Designing a nanobody against a DUF5062 domain-containing protein

The target is a DUF5062 domain-containing protein from Gammaproteobacteria.

Target sequence: MKKIKHEAQLLKKALQIGEQYARKRGFATFDEGTSNKVKIECIYRLLVEDKVLVPLAVDKEDGPNMKHKLVLWIHKQLPEGHPLLQD

Starting nanobody, numbered sequentially like the target: QVQLVESGGGSVQAGGSLRLSCAASGSISSILLMGWYRQAPGKQRELVAAITSSGFTDYADFVKGRFTISRDNAKNTVYLQMNSLKPEDTAVYYCKAVARVSSSNGRYRNYWGQGTQVTVSS

In silico complex, binder last:
Amino acid sequence: MKKIKHEAQLLKKALQIGEQYARKRGFATFDEGTSNKVKIECIYRLLVEDKVLVPLAVDKEDGPNMKHKLVLWIHKQLPEGHPLLQD
Amino acid sequence: QVQLVESGGGSVQAGGSLRLSCAASGSISSILLMGWYRQAPGKQRELVAAITSSGFTDYADFVKGRFTISRDNAKNTVYLQMNSLKPEDTAVYYCKAVARVSSSNGRYRNYWGQGTQVTVSS
């Protein structure tokens, strides 16, 4: 899996947007203190069920790969020239 | 329709152990997240532990390694092994599931059990 620059910041944005998406879909907000690992899986699966993301192969469906899918999902949505797309 | 049925509550002496179980039943297509919450008299309901379908876990700080959440996906059942119990663990423990029913239009919903009492005596 290729590393994306600014992955931590992109993940933070992906989780923010993913939580908003989940709320609009009727999913309750995550409890305070919910870990990123739990949020990543829940948001990933919600986006896959809504066909926003193509699912990972079953044997590749692990924490790092789900995280990478969310990072790519946001990376593709940022406007050209955004600081998080820069080297 | 999803029903959550808790079991395993009861009374124990401080230092003792209990194992809670919660079985989800109904026409369930998937369960994103299962967890345990607790509510003591006069307090707000608080998260104890949560587990995803892949087995990622969260624990409240007060658990401090004393409780272990686990899940049997084939049985749609979540467990909470509670060790080294303290009087301050006395509460009604609720099971929660974030689940999608087979006949729904793709919406996950929150489902709650009716709770099971845990009482820890000094």

All structures and effects here are computed predictions, not measurements.

1. Q: Gain, loss or no change in predicted binding from S53L+D58W, with the starting nanobody as the reference? A: A large loss. In the reference, binder S53 hydrogen-bonds to target E41 and R45, and binder D58 to target S35. The bulky, hydrophobic replacements probably suit these polar sites poorly, but the candidate cannot be placed reliably, and neither substitution can be singled out.

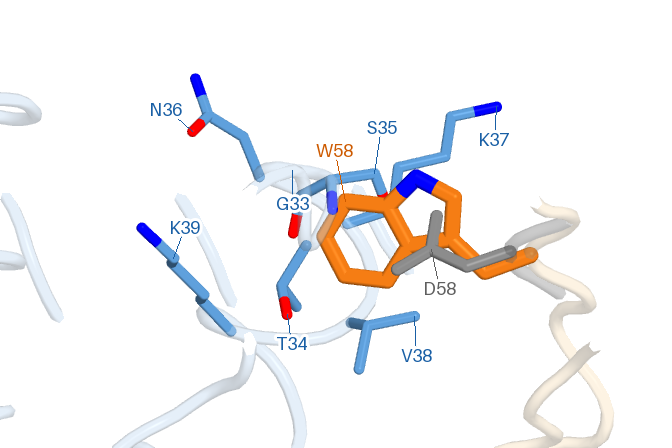
D58W near target T34, S35 and V38, overlaid on the reference pose, with the old side chain gray, the new one orange and target residues blue. Each close-up shows one of several predicted models, with close polar atoms joined by dashes; the text counts only contacts that most of the models share.

2. Q: What does K96H+N110M do to predicted affinity? A: Reduces it sharply. In the binder's CDR3, H96 loses lysine's faint contact with target D31, while M110 keeps target A28 and adds T29. Elsewhere, binder Y37 and Y108 lose their packing against target D31 and L46, respectively, which may outweigh the added contact.

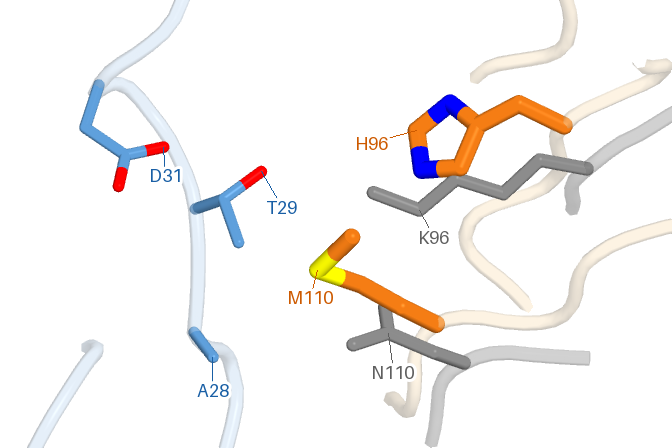
K96H+N110M with target A28, T29 and D31.

3. Q: With S54A, would the modelled binder hold the target more firmly? A: No, about as firmly as before. Alanine gives up serine's side-chain hydrogen bonds to target E41 and R45 but keeps the backbone bond to E41. The hydroxyl therefore seems dispensable, and the reference stays.

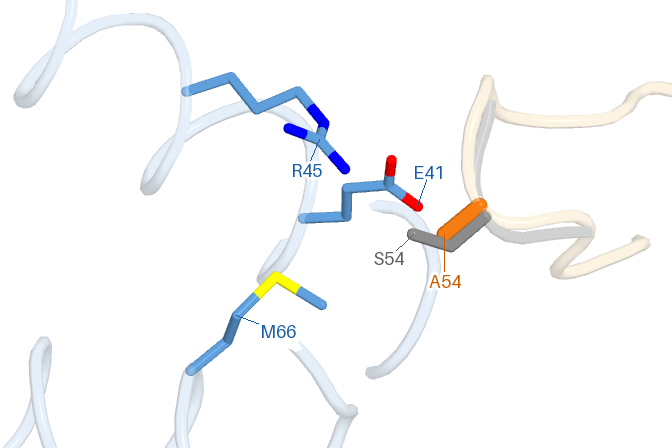
S54A with target E41, R45 and M66.

4. Q: Does L33M+S54D bring stronger predicted binding than the reference? A: No, binding weakens greatly. Binder L33, in CDR1, originally rests against target V38 and C42. Methionine might fit less well there, and aspartate at binder position 54 might repel target E41, but with no dependable structure for the candidate these remain guesses.

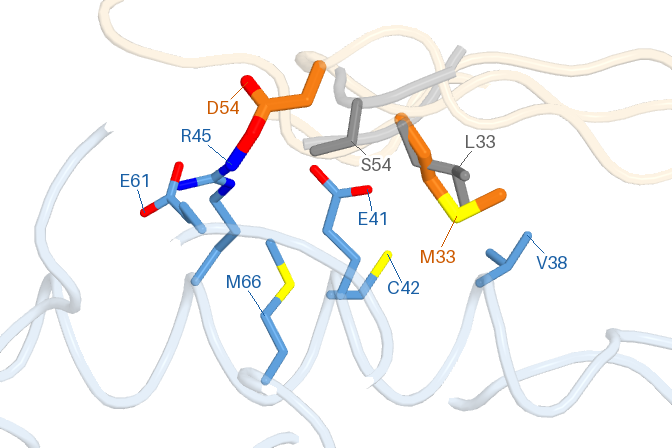
L33M+S54D with target V38, E41, C42 and R45.

5. Q: Is S30K+Y108L a predicted gain, loss or no change? A: A large loss. Binder K30 makes closer contact with target E49 than serine does. Binder L108 keeps target L46 and gains F27 and a backbone bond to R25, but loses tyrosine's packing and hydrogen bond with E49. Binder L32 also separates from target F27. Losing the aromatic ring may matter, though the two substitutions are not tested apart.

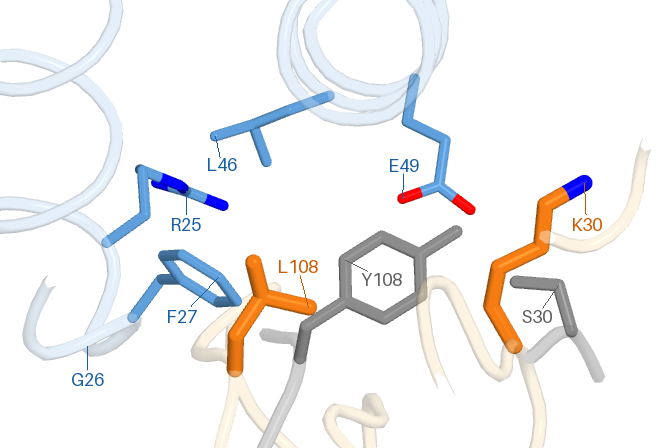
S30K+Y108L with target R25, F27, L46 and E49.

6. Q: A basic question: what does R100A do to computed affinity? A: Reduces it. Binder R100, in CDR3, lies against target E49 and forms a salt bridge with it, whereas alanine makes no lasting contact. This single substitution suggests that a long, positive side chain is valuable beside that acidic residue.

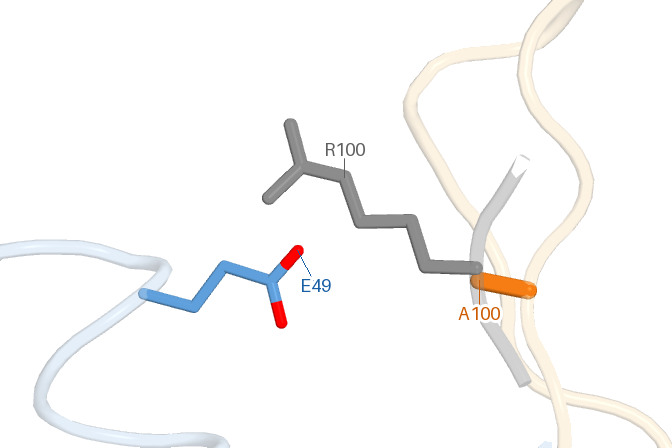
R100A with target E49.

7. Q: Would D58Y+R100N be expected to give a firmer hold? A: No, a far weaker one, and the binder's placement becomes uncertain. Neutral asparagine cannot reproduce the salt bridge from binder R100 to target E49. The drop exceeds that for R100A, hinting that tyrosine also disrupts the close fit of binder D58 against target S35 and V38.

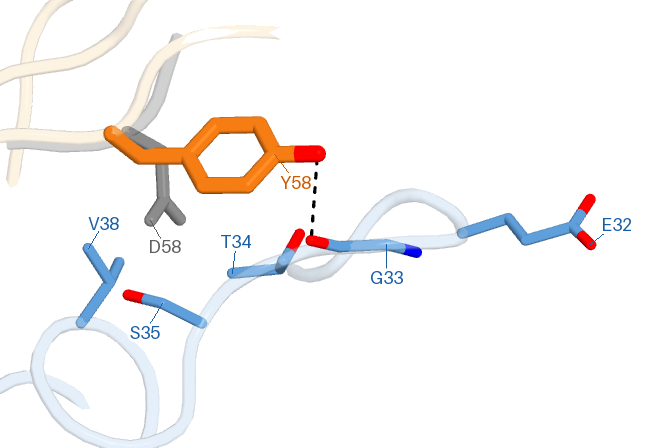
D58Y with target T34, S35 and V38.

8. Q: Does S53A+K96L strengthen predicted binding? A: No, binding weakens. Binder A53 only grazes target E41 and R45, to which serine hydrogen-bonds, and binder L96 only brushes target A28 and T29. Binder Y37 also loses its packing against target D31, and binder Y108 its hydrogen bond to target E49. These losses plausibly add up.

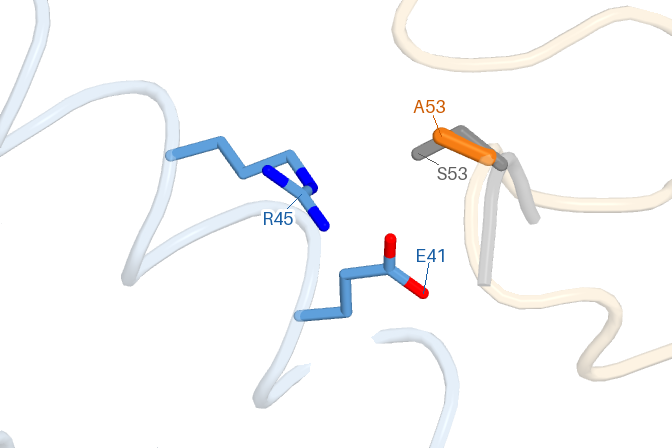
S53A with target E41 and R45.

9. Q: Gain, loss or no change in the prediction for S53H+S54W? A: A loss. Both CDR2 positions trade side-chain hydrogen bonds to target E41 and R45 for other contacts. Binder H53 leans on target R45 and bonds to E41 through its backbone, while binder W54 reaches target E61, D62 and M66. Binder R100 also ends up near the like-charged target R25. The added bulk apparently does not compensate.

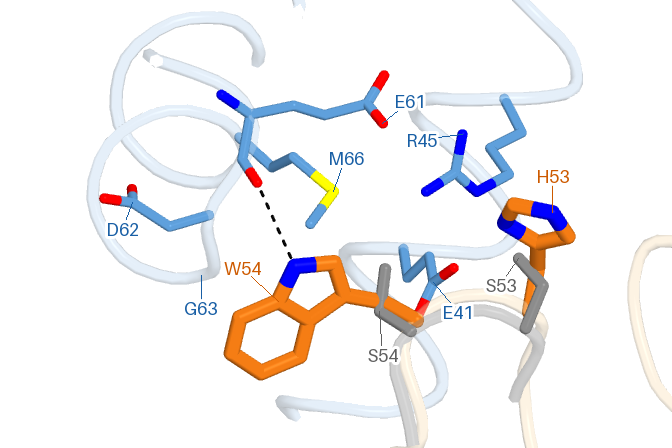
S53H+S54W with target E41, R45, E61, D62 and M66.

10. Q: What does V98L do to predicted affinity? A: Leaves it about the same. At this CDR3 position, leucine sits against target F27 just as valine does. The slightly larger hydrophobic side chain finds no new partner, and the reference is unchanged.

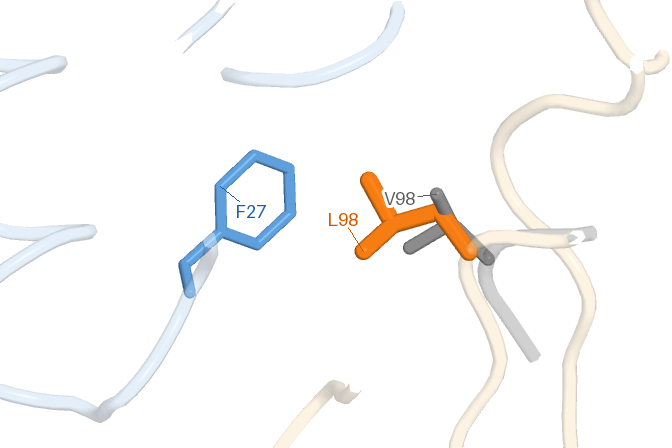
V98L with target F27.

11. Q: Given S53R+V98M, would the modelled binder hold on more firmly? A: Yes, more firmly. Binder R53 gives up serine's hydrogen bonds but stretches along target R45, despite their like charges, to form a salt bridge with E49. Binder R100 gains another with target D50. Binder M98 loses target F27 and only skims A28, so the charge pairing is the likelier cause, though it is not isolated. Both substitutions carry forward into the new reference.

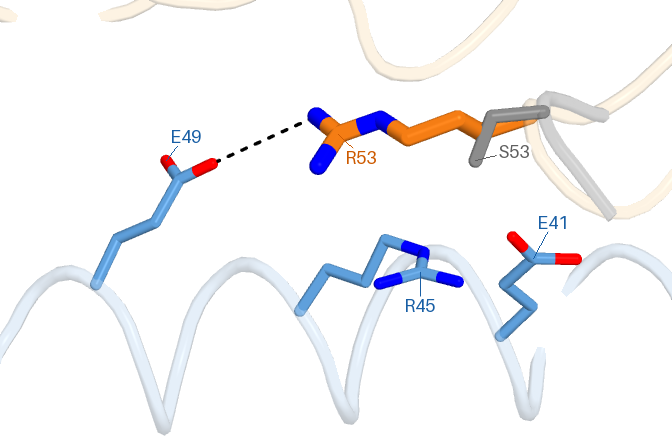
S53R with target E41, R45 and E49.

12. Q: Does F56W yield stronger predicted binding than this reference? A: No, binding weakens. Binder F56, in CDR2, nestles against target K37, E41 and G63. Tryptophan keeps K37 and G63 but loses E41, suggesting that the smaller ring better matches this surface.

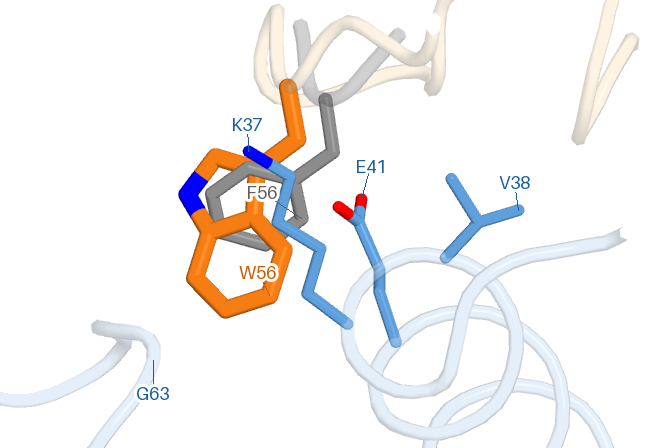
F56W with target K37, E41 and G63.

13. Q: Predicted gain, loss or no change from L33Y? A: A large loss. Tyrosine retains leucine's contact with target V38 but not C42, and the salt bridge from binder R100 to target D50 disappears. A bulky ring with a polar tip probably fits this hydrophobic patch badly and disturbs contacts farther away.

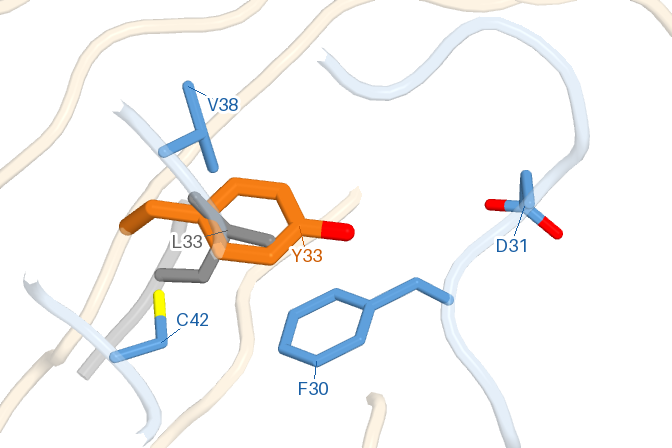
L33Y with target F30, V38 and C42.

14. Q: Simply put, what does M98P do to expected affinity? A: Raises it. Proline restores the contact with target F27 that methionine lacks. Other packing appears too: binder L32 with target L46, binder L33 with target F30, and binder Y108 with target G26. The compact, rigid ring may shape CDR3 so that its neighbors settle closer. This candidate becomes the reference, carrying R53 and P98.

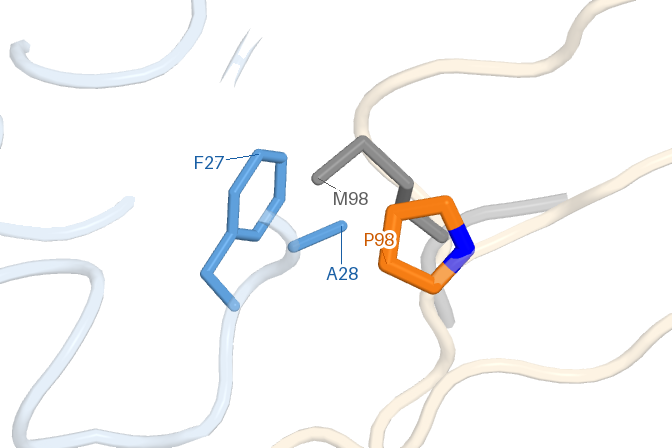
M98P with target F27 and A28.

15. Q: Would L32D+S54L make the predicted hold firmer? A: No, less firm. Binder L32, in CDR1, touches target F27, C42, R45 and L46, but aspartate keeps only R45. Binder L54 swaps side-chain hydrogen bonds for packing against target E41, D62 and M66, while binder R53 and Y108 lose their bonds to target E49. A charge in the largely hydrophobic site of binder L32 is a plausible culprit, although either substitution could contribute.

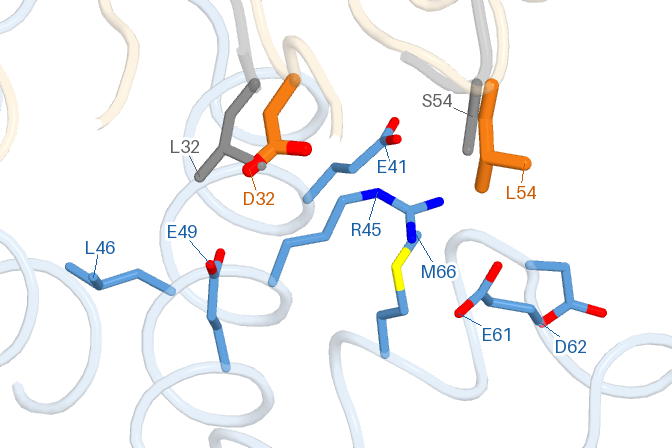
L32D+S54L with target E41, R45, L46 and M66.

16. Q: Does S54R+K96Y produce stronger computed binding? A: No, binding weakens. Binder R54 bonds to the backbone of target E61 but loses serine's side-chain bonds to E41 and R45. Binder Y96 and P98 now meet target T29, while binder L32, L33 and Y37 lose packing against target L46, F30 and D31, respectively. The larger side chains may be nudging the binder out of its close fit.

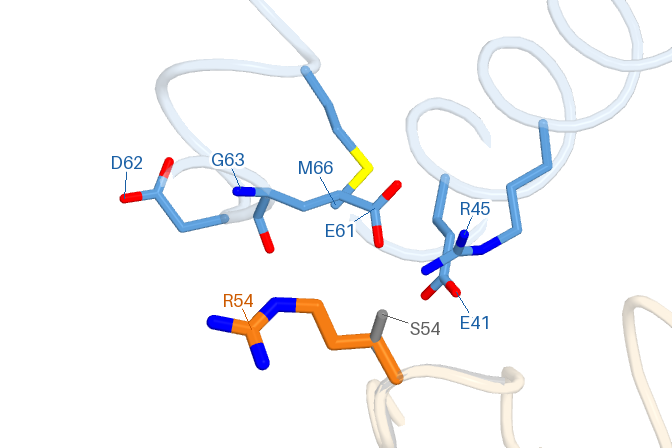
S54R with target E41, R45 and E61.

17. Q: Gain, loss or no change in modelled binding from D58G+R107K? A: A large loss. Glycine removes the hydrogen bonds from binder D58 to target S35, along with most of its packing against T34, S35 and V38. Binder K107 lacks arginine's bond to the backbone of target K24. The salt bridges from binder R53 to target E49 and binder R100 to target D50 also vanish, suggesting that the whole interface loosens.

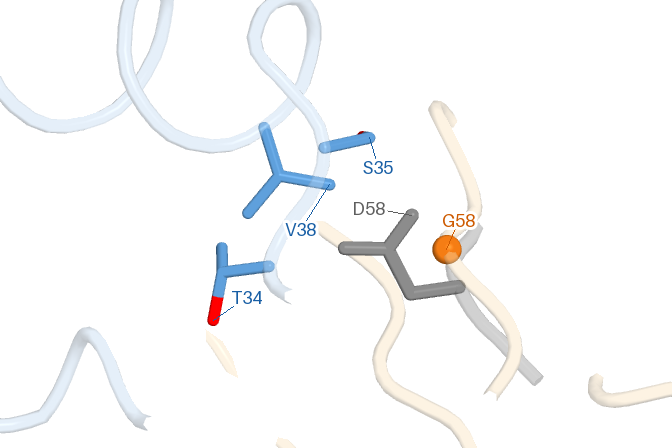
D58G with target T34, S35 and V38.

18. Q: What does Y108F do to predicted affinity? A: Leaves it essentially alone. Phenylalanine loses the hydrogen bond to target E49 but keeps the packing against G26, F27 and L46 and the backbone bond to R25. The hydroxyl appears to add little, and the reference keeps tyrosine.

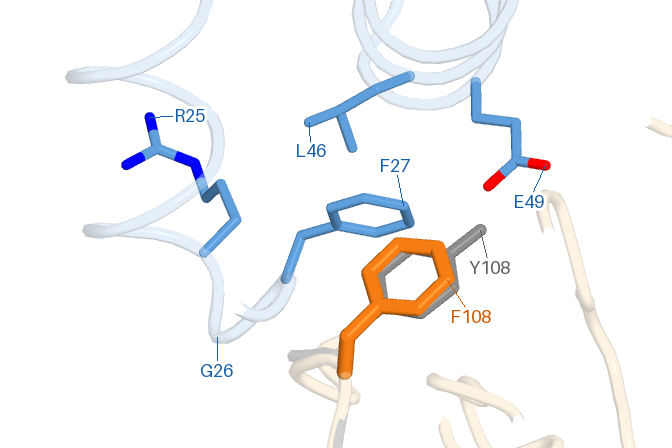
Y108F with target R25, G26, F27, L46 and E49.

The best design is candidate 14, which differs from the start by S53R+V98P. It has a confidently modelled interface and is predicted to bind far better than the starting nanobody.

Final sequence: QVQLVESGGGSVQAGGSLRLSCAASGSISSILLMGWYRQAPGKQRELVAAITRSGFTDYADFVKGRFTISRDNAKNTVYLQMNSLKPEDTAVYYCKAPARVSSSNGRYRNYWGQGTQVTVSS

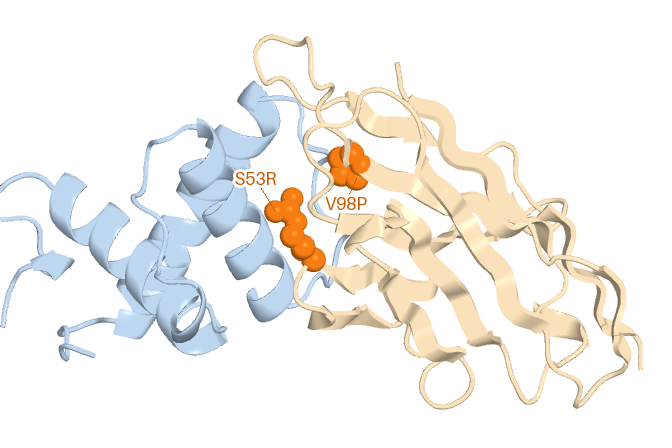
The final complex, with the target pale blue, the binder pale orange and the side chains that differ from the start as orange spheres.

The predictions favor a binder that combines snug hydrophobic packing with positive charge beside target E49 and D50. Arginines at binder positions 53 and 100 supply that charge. Leucines at binder positions 32 and 33 cover target F27, F30, V38, C42 and L46, helped by proline at 98 and an aromatic ring at 108, with or without its hydroxyl. Along the target helix bearing K37 and E41, the preferred binder residues are phenylalanine at 56 and a small serine or alanine at 54, with aspartate at 58 bonding to target S35.

The predictions argue against tyrosine at binder position 33, tryptophan at 56 and removing the arginine at 100. Candidates that put a charge at binder position 32, enlarge 54, or replace D58 or K96 also fare worse, though each carries a second substitution that may share the blame.